Researcher: The target is an HTH iclR-type domain-containing protein: MNSSPELGQVHELPTELVLGRYARLARTVQARRRARRVLLPSGMLVDVAWDLLLHLLAHRGDPAQTSLEALAAAAELSPTVAVRWLSLLQADGLVQFRPSGWELTPSFLPRMIGHFREHYPEAV

The starting minibinder is: GGEELLKRFEDLEKKSTGIFKEKTKFFVPATKEDIEEAEKDPKLMENLRRSLKIMEKAFEEEKKAYEALQ

Modeller: Every structure and binding effect here comes from computation rather than experiment.

Researcher: What do D to W at position 34 and A to E at position 65 do for the binder?

Modeller: They are predicted to improve binding and become the running best. W34 trades a salt bridge with target R98 for packing along target F97, R98 and P99. Unlike alanine, E65 reaches target R84, pairing opposite charges. Either substitution could be responsible.

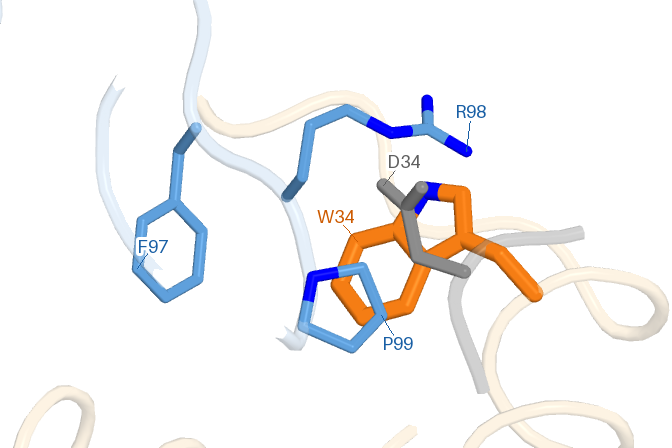
D to W at position 34, old side chain gray and new orange, with target F97, R98 and P99 blue. These views use one predicted model apiece and draw its polar contacts as dashes; the text follows the consensus of the predictions, so the two can differ.

Researcher: Next, V to L at position 28, W to I at 34 and E to I at 62?

Modeller: That round comes out far behind in the prediction. Binder loop residue 28 leaves target F97, I34 no longer touches target R98, and I62 replaces a salt bridge to target R84 with packing. The pose also shifts.

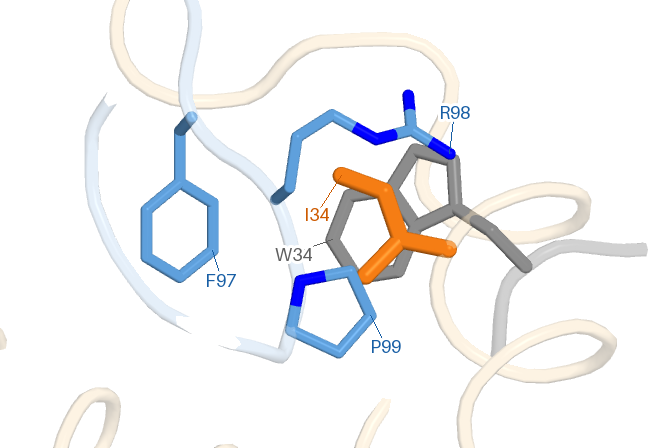
W to I at position 34, with target F97, R98 and P99.

Researcher: A to R at position 38, E to D at 62 and E to F at 65?

Modeller: These are expected to reduce affinity sharply. No reliable pose emerges. Both glutamates pair with target R84 in the running best, so shortening one and removing the other's charge may contribute.

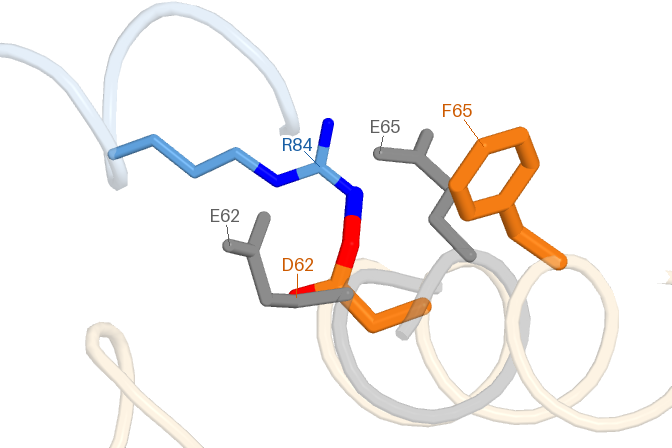
E to D at position 62 and E to F at 65, with target R84.

Researcher: A to M at position 38 and N to S at 47?

Modeller: The pair is predicted to be strongly deleterious, leaving the binder's placement uncertain. Serine may be too short for N47's hydrogen bond to the target P99 backbone, or methionine may crowd that proline.

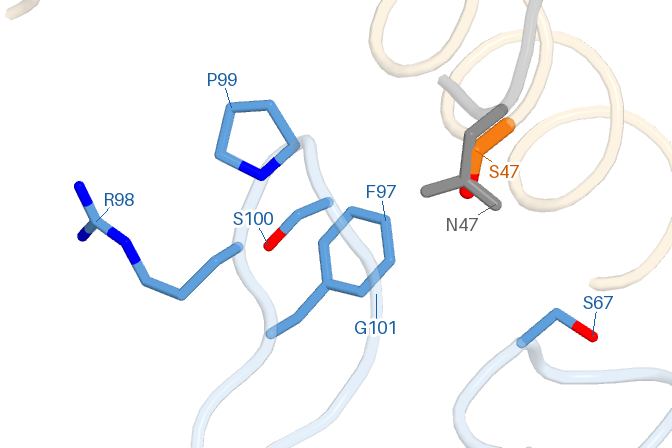
N to S at position 47, overlaid on the earlier pose near target P99.

Researcher: M to Y at position 55?

Modeller: It comes out behind in the prediction. Tyrosine keeps methionine's contacts with target V83 and F97, adds target L68 and hydrogen-bonds to target W102. However, binder I54 and K57 lose target T80, which may outweigh those gains.

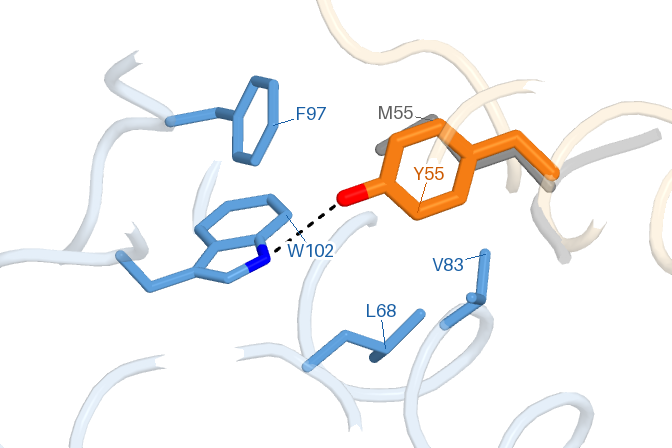
M to Y at position 55, with target L68, V83, F97 and W102.

Researcher: M to H at position 55, A to G at 58 and E to K at 62?

Modeller: They are predicted to impair binding severely, with no dependable pose. Histidine may suit hydrophobic target V83 and F97 poorly, glycine may loosen the binder helix over target T80, and lysine could repel target R84.

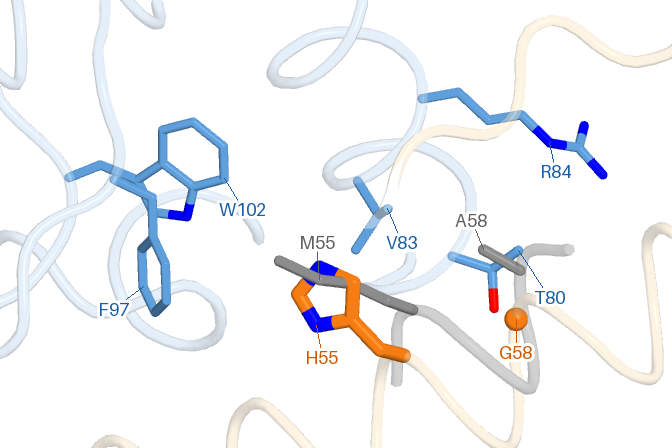
M to H at position 55 and A to G at 58, with target T80, V83 and F97.

Researcher: L to Q at position 44?

Modeller: This is expected to enhance affinity and joins the running best. Both side chains, in the binder's fourth helix, rest against target P99 and S100, so contacts don't explain it. Perhaps a polar amide better suits this target loop.

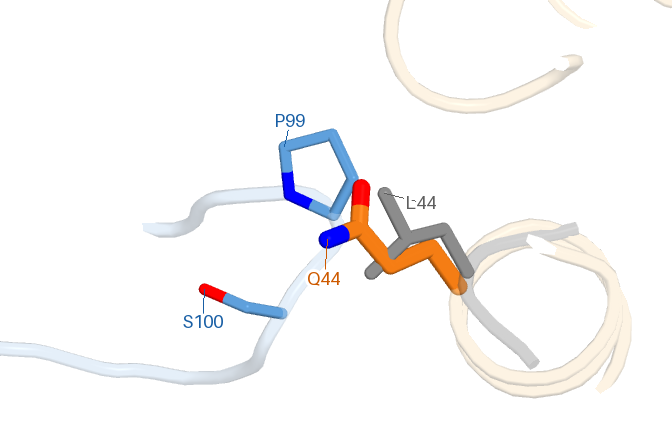
L to Q at position 44, with target P99 and S100.

Researcher: P to L at position 29, R to V at 50 and A to S at 58?

Modeller: The prediction puts them far behind, without a trustworthy pose. Valine cannot reproduce R50's salt bridge to target E69, though freeing the loop at P29 or adding a hydroxyl against target T80 could also matter.

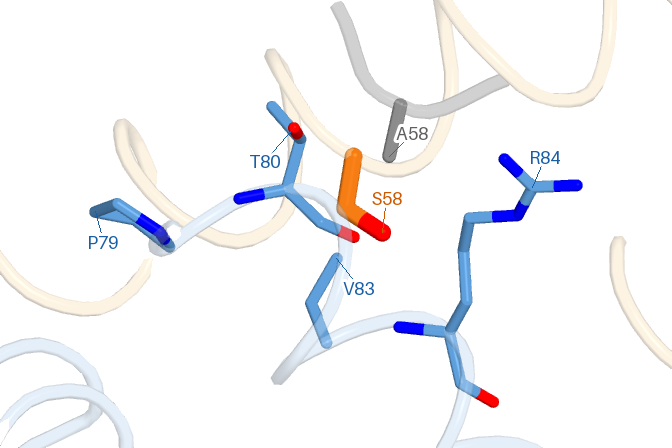
A to S at position 58, overlaid on the earlier pose near target T80 and V83.

Researcher: W to N at position 34?

Modeller: It is predicted to be deleterious. Both residues touch target P99, but binder V28 loses target F97. That loss, or asparagine's smaller surface, may outweigh new packing by binder I54 and A58.

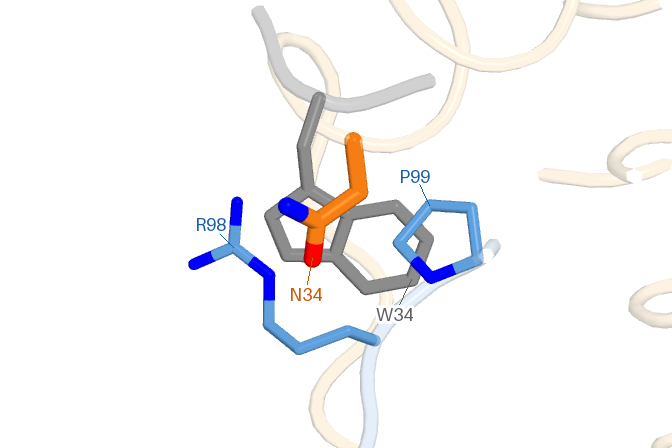
W to N at position 34, with target R98 and P99.

Researcher: I to P at position 19?

Modeller: Expected affinity is greatly reduced. Neither residue steadily touches the target, but proline may distort the binder's second helix. Elsewhere, binder F9, F26 and F27 lose target F97, R84 and Q90, respectively.

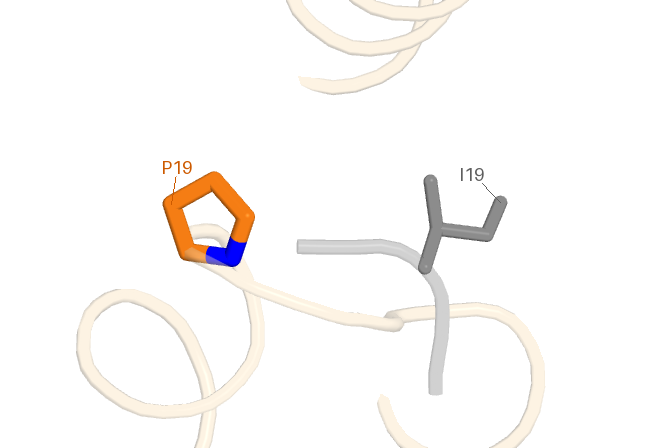
I to P at position 19, with the old binder overlaid on the new pose.

Researcher: W to Y at position 34 and R to K at 50?

Modeller: Together they are predicted to impair binding greatly, and the pose is uncertain. Although conservative, they may alter packing against target P99 or the salt-bridge geometry at target E69.

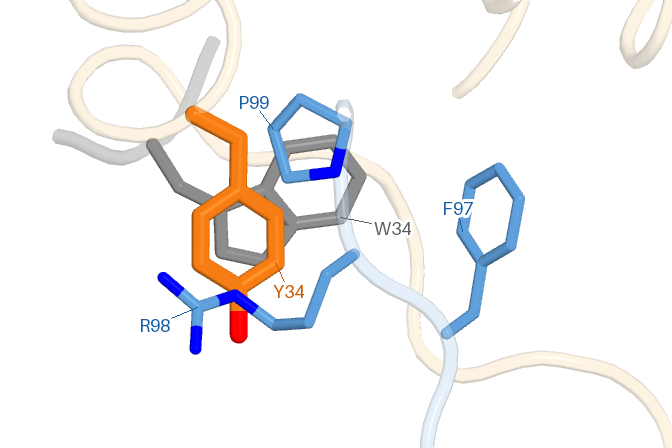
W to Y at position 34, with target F97, R98 and P99.

Researcher: A to Y at position 38?

Modeller: This falls far behind in the prediction, with no convincing placement. A38, in the binder's third helix, sits against target P99, where an aromatic ring probably lacks room.

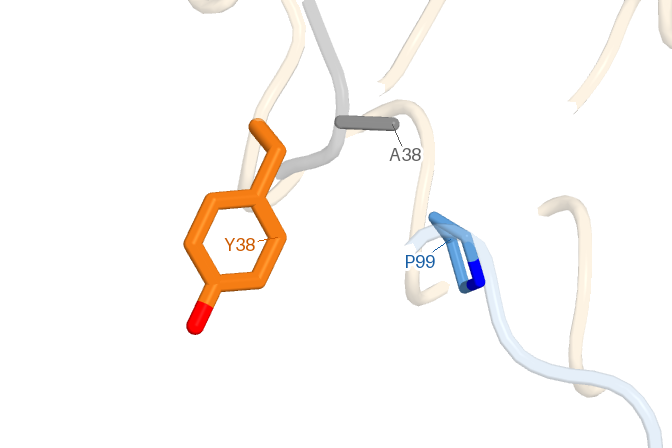
A to Y at position 38, overlaid on the earlier pose near target P99.

Researcher: F to E at position 27, W to N at 34 and M to Y at 55?

Modeller: The combination is predicted to be beneficial and becomes the running best. Binder residue 27 switches its backbone hydrogen bond from target Q90 to S87 and now lies against target S87 and A91. N34 retains target P99, while Y55 keeps target V83 and exchanges target F97 and W102 for L68. Binder K25, V28 and P29 gain target L88, Q90 and F97, respectively, although some earlier packing disappears. N34 and Y55 each fare worse alone in earlier designs, so the benefit may come from E27 or from the substitutions cooperating.

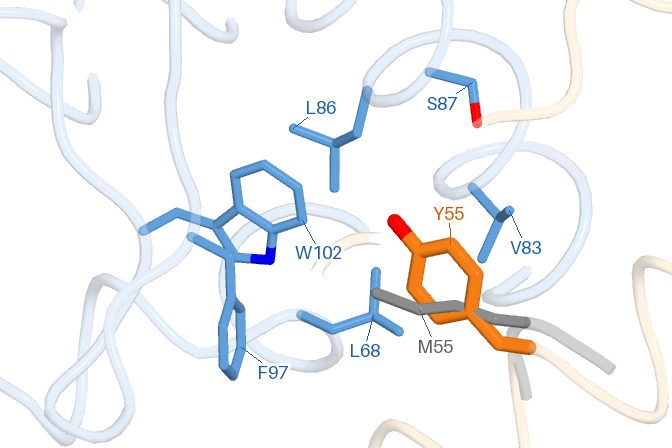
M to Y at position 55, with target L68, V83, F97 and W102.

Researcher: K to R at position 21?

Modeller: It is expected to reduce affinity steeply. Neither side chain, in the binder's second helix, consistently meets the target, and the contacts offer no explanation.

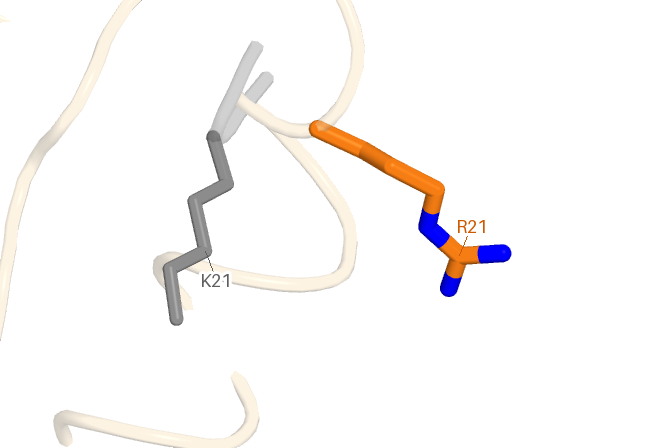
K to R at binder position 21.

Researcher: F to Y at position 26, A to I at 38 and E to K at 65?

Modeller: This round is predicted to be highly deleterious, with the pose unresolved. Binder F26 only grazes target V83 and S87. Isoleucine may crowd target P99, and lysine puts a positive charge where glutamate pairs with target R84.

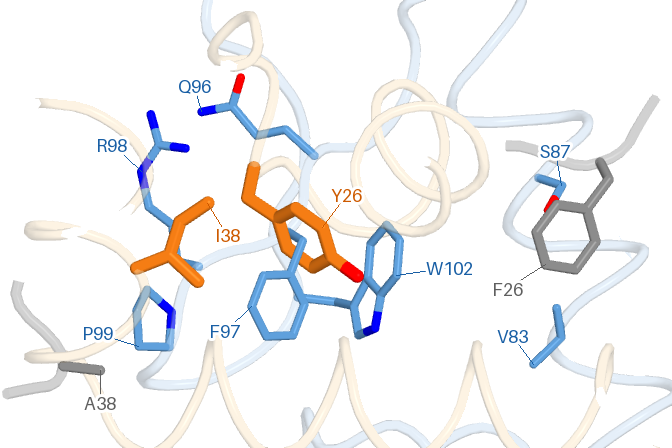
F to Y at position 26 and A to I at 38, overlaid on the earlier pose near target V83, S87 and P99.

Researcher: K to A at position 25, E to R at 61 and E to D at 62?

Modeller: They come out far behind in the prediction and cannot be placed reliably. They may jointly disrupt K25's packing against target L88, E61's hydrogen bond to target T80 and E62's salt bridge to target R84.

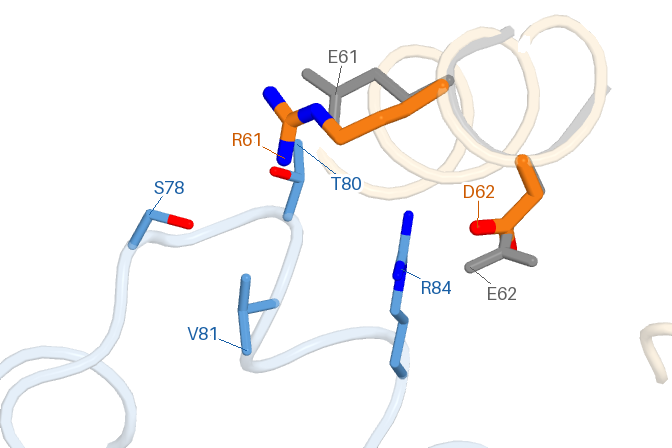
E to R at position 61 and E to D at 62, overlaid on the earlier pose near target T80 and R84.

Researcher: A to V at position 38?

Modeller: Predicted binding is severely impaired, with no clear pose. Even valine may be too bulky against target P99, consistent with every larger residue tried here.

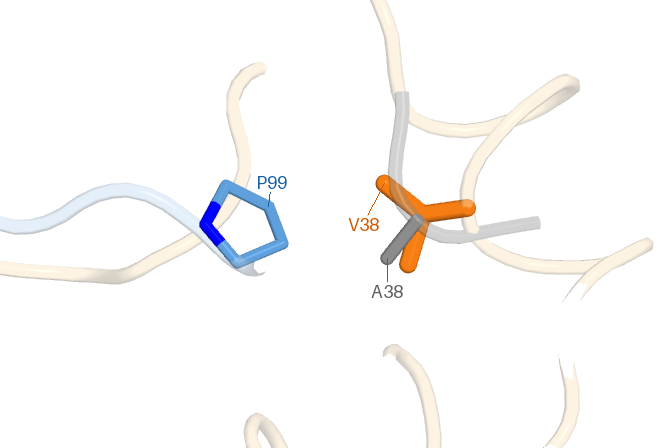
A to V at position 38, overlaid on the earlier pose near target P99.

Researcher: T to S at position 17?

Modeller: A large reduction in affinity is expected. Neither loop residue holds a target contact, yet binder K25 and A30 lose target L88 and F97, while binder E37 gains a salt bridge to target R98. Threonine's methyl group may help shape the binder.

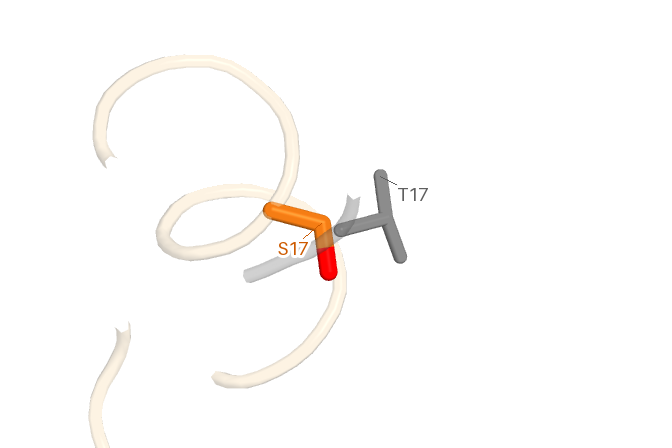
T to S at binder position 17.

Researcher: Which design is best overall?

Modeller: The one from round 13, far ahead of the start in the prediction, carrying E27, N34, Q44, Y55 and E65: GGEELLKRFEDLEKKSTGIFKEKTKFEVPATKENIEEAEKDPKQMENLRRSLKIYEKAFEEEKKEYEALQ

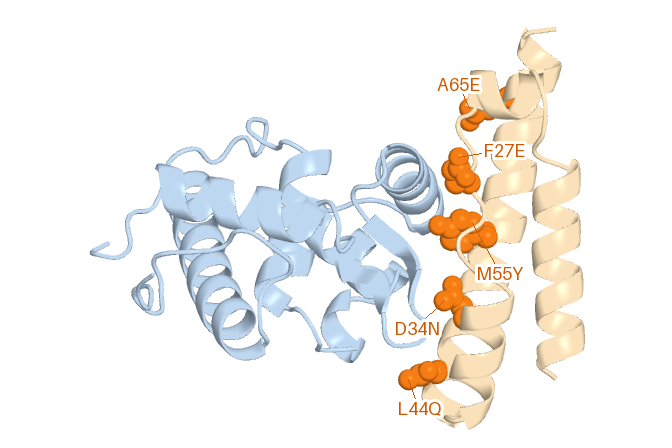
The final complex, target pale blue and binder pale orange, with side chains differing from the start as orange spheres.

Researcher: What does this target want from a binder?

Modeller: The predictions favor glutamates at binder positions 62 and 65 facing target R84, glutamate at 61 for target T80, and arginine at 50 opposite target E69, though these preferences rest on combined substitutions. Binder I54, Y55 and A58 supply hydrophobic packing around target L68, P79 and V83.

Around target P99, they favor a small alanine at 38, a polar glutamine at 44 and probably a hydrogen-bonding asparagine at 47. The binder loop from 25 to 30 adds packing and backbone hydrogen bonds to target S87 and Q90, with E27, N34 and Y55 supported only as a set.

They argue against enlarging position 38, placing positive charges near target R84, and putting proline at 19. Even conservative substitutions at binder T17 and K21, which make no steady target contact, carry large predicted costs.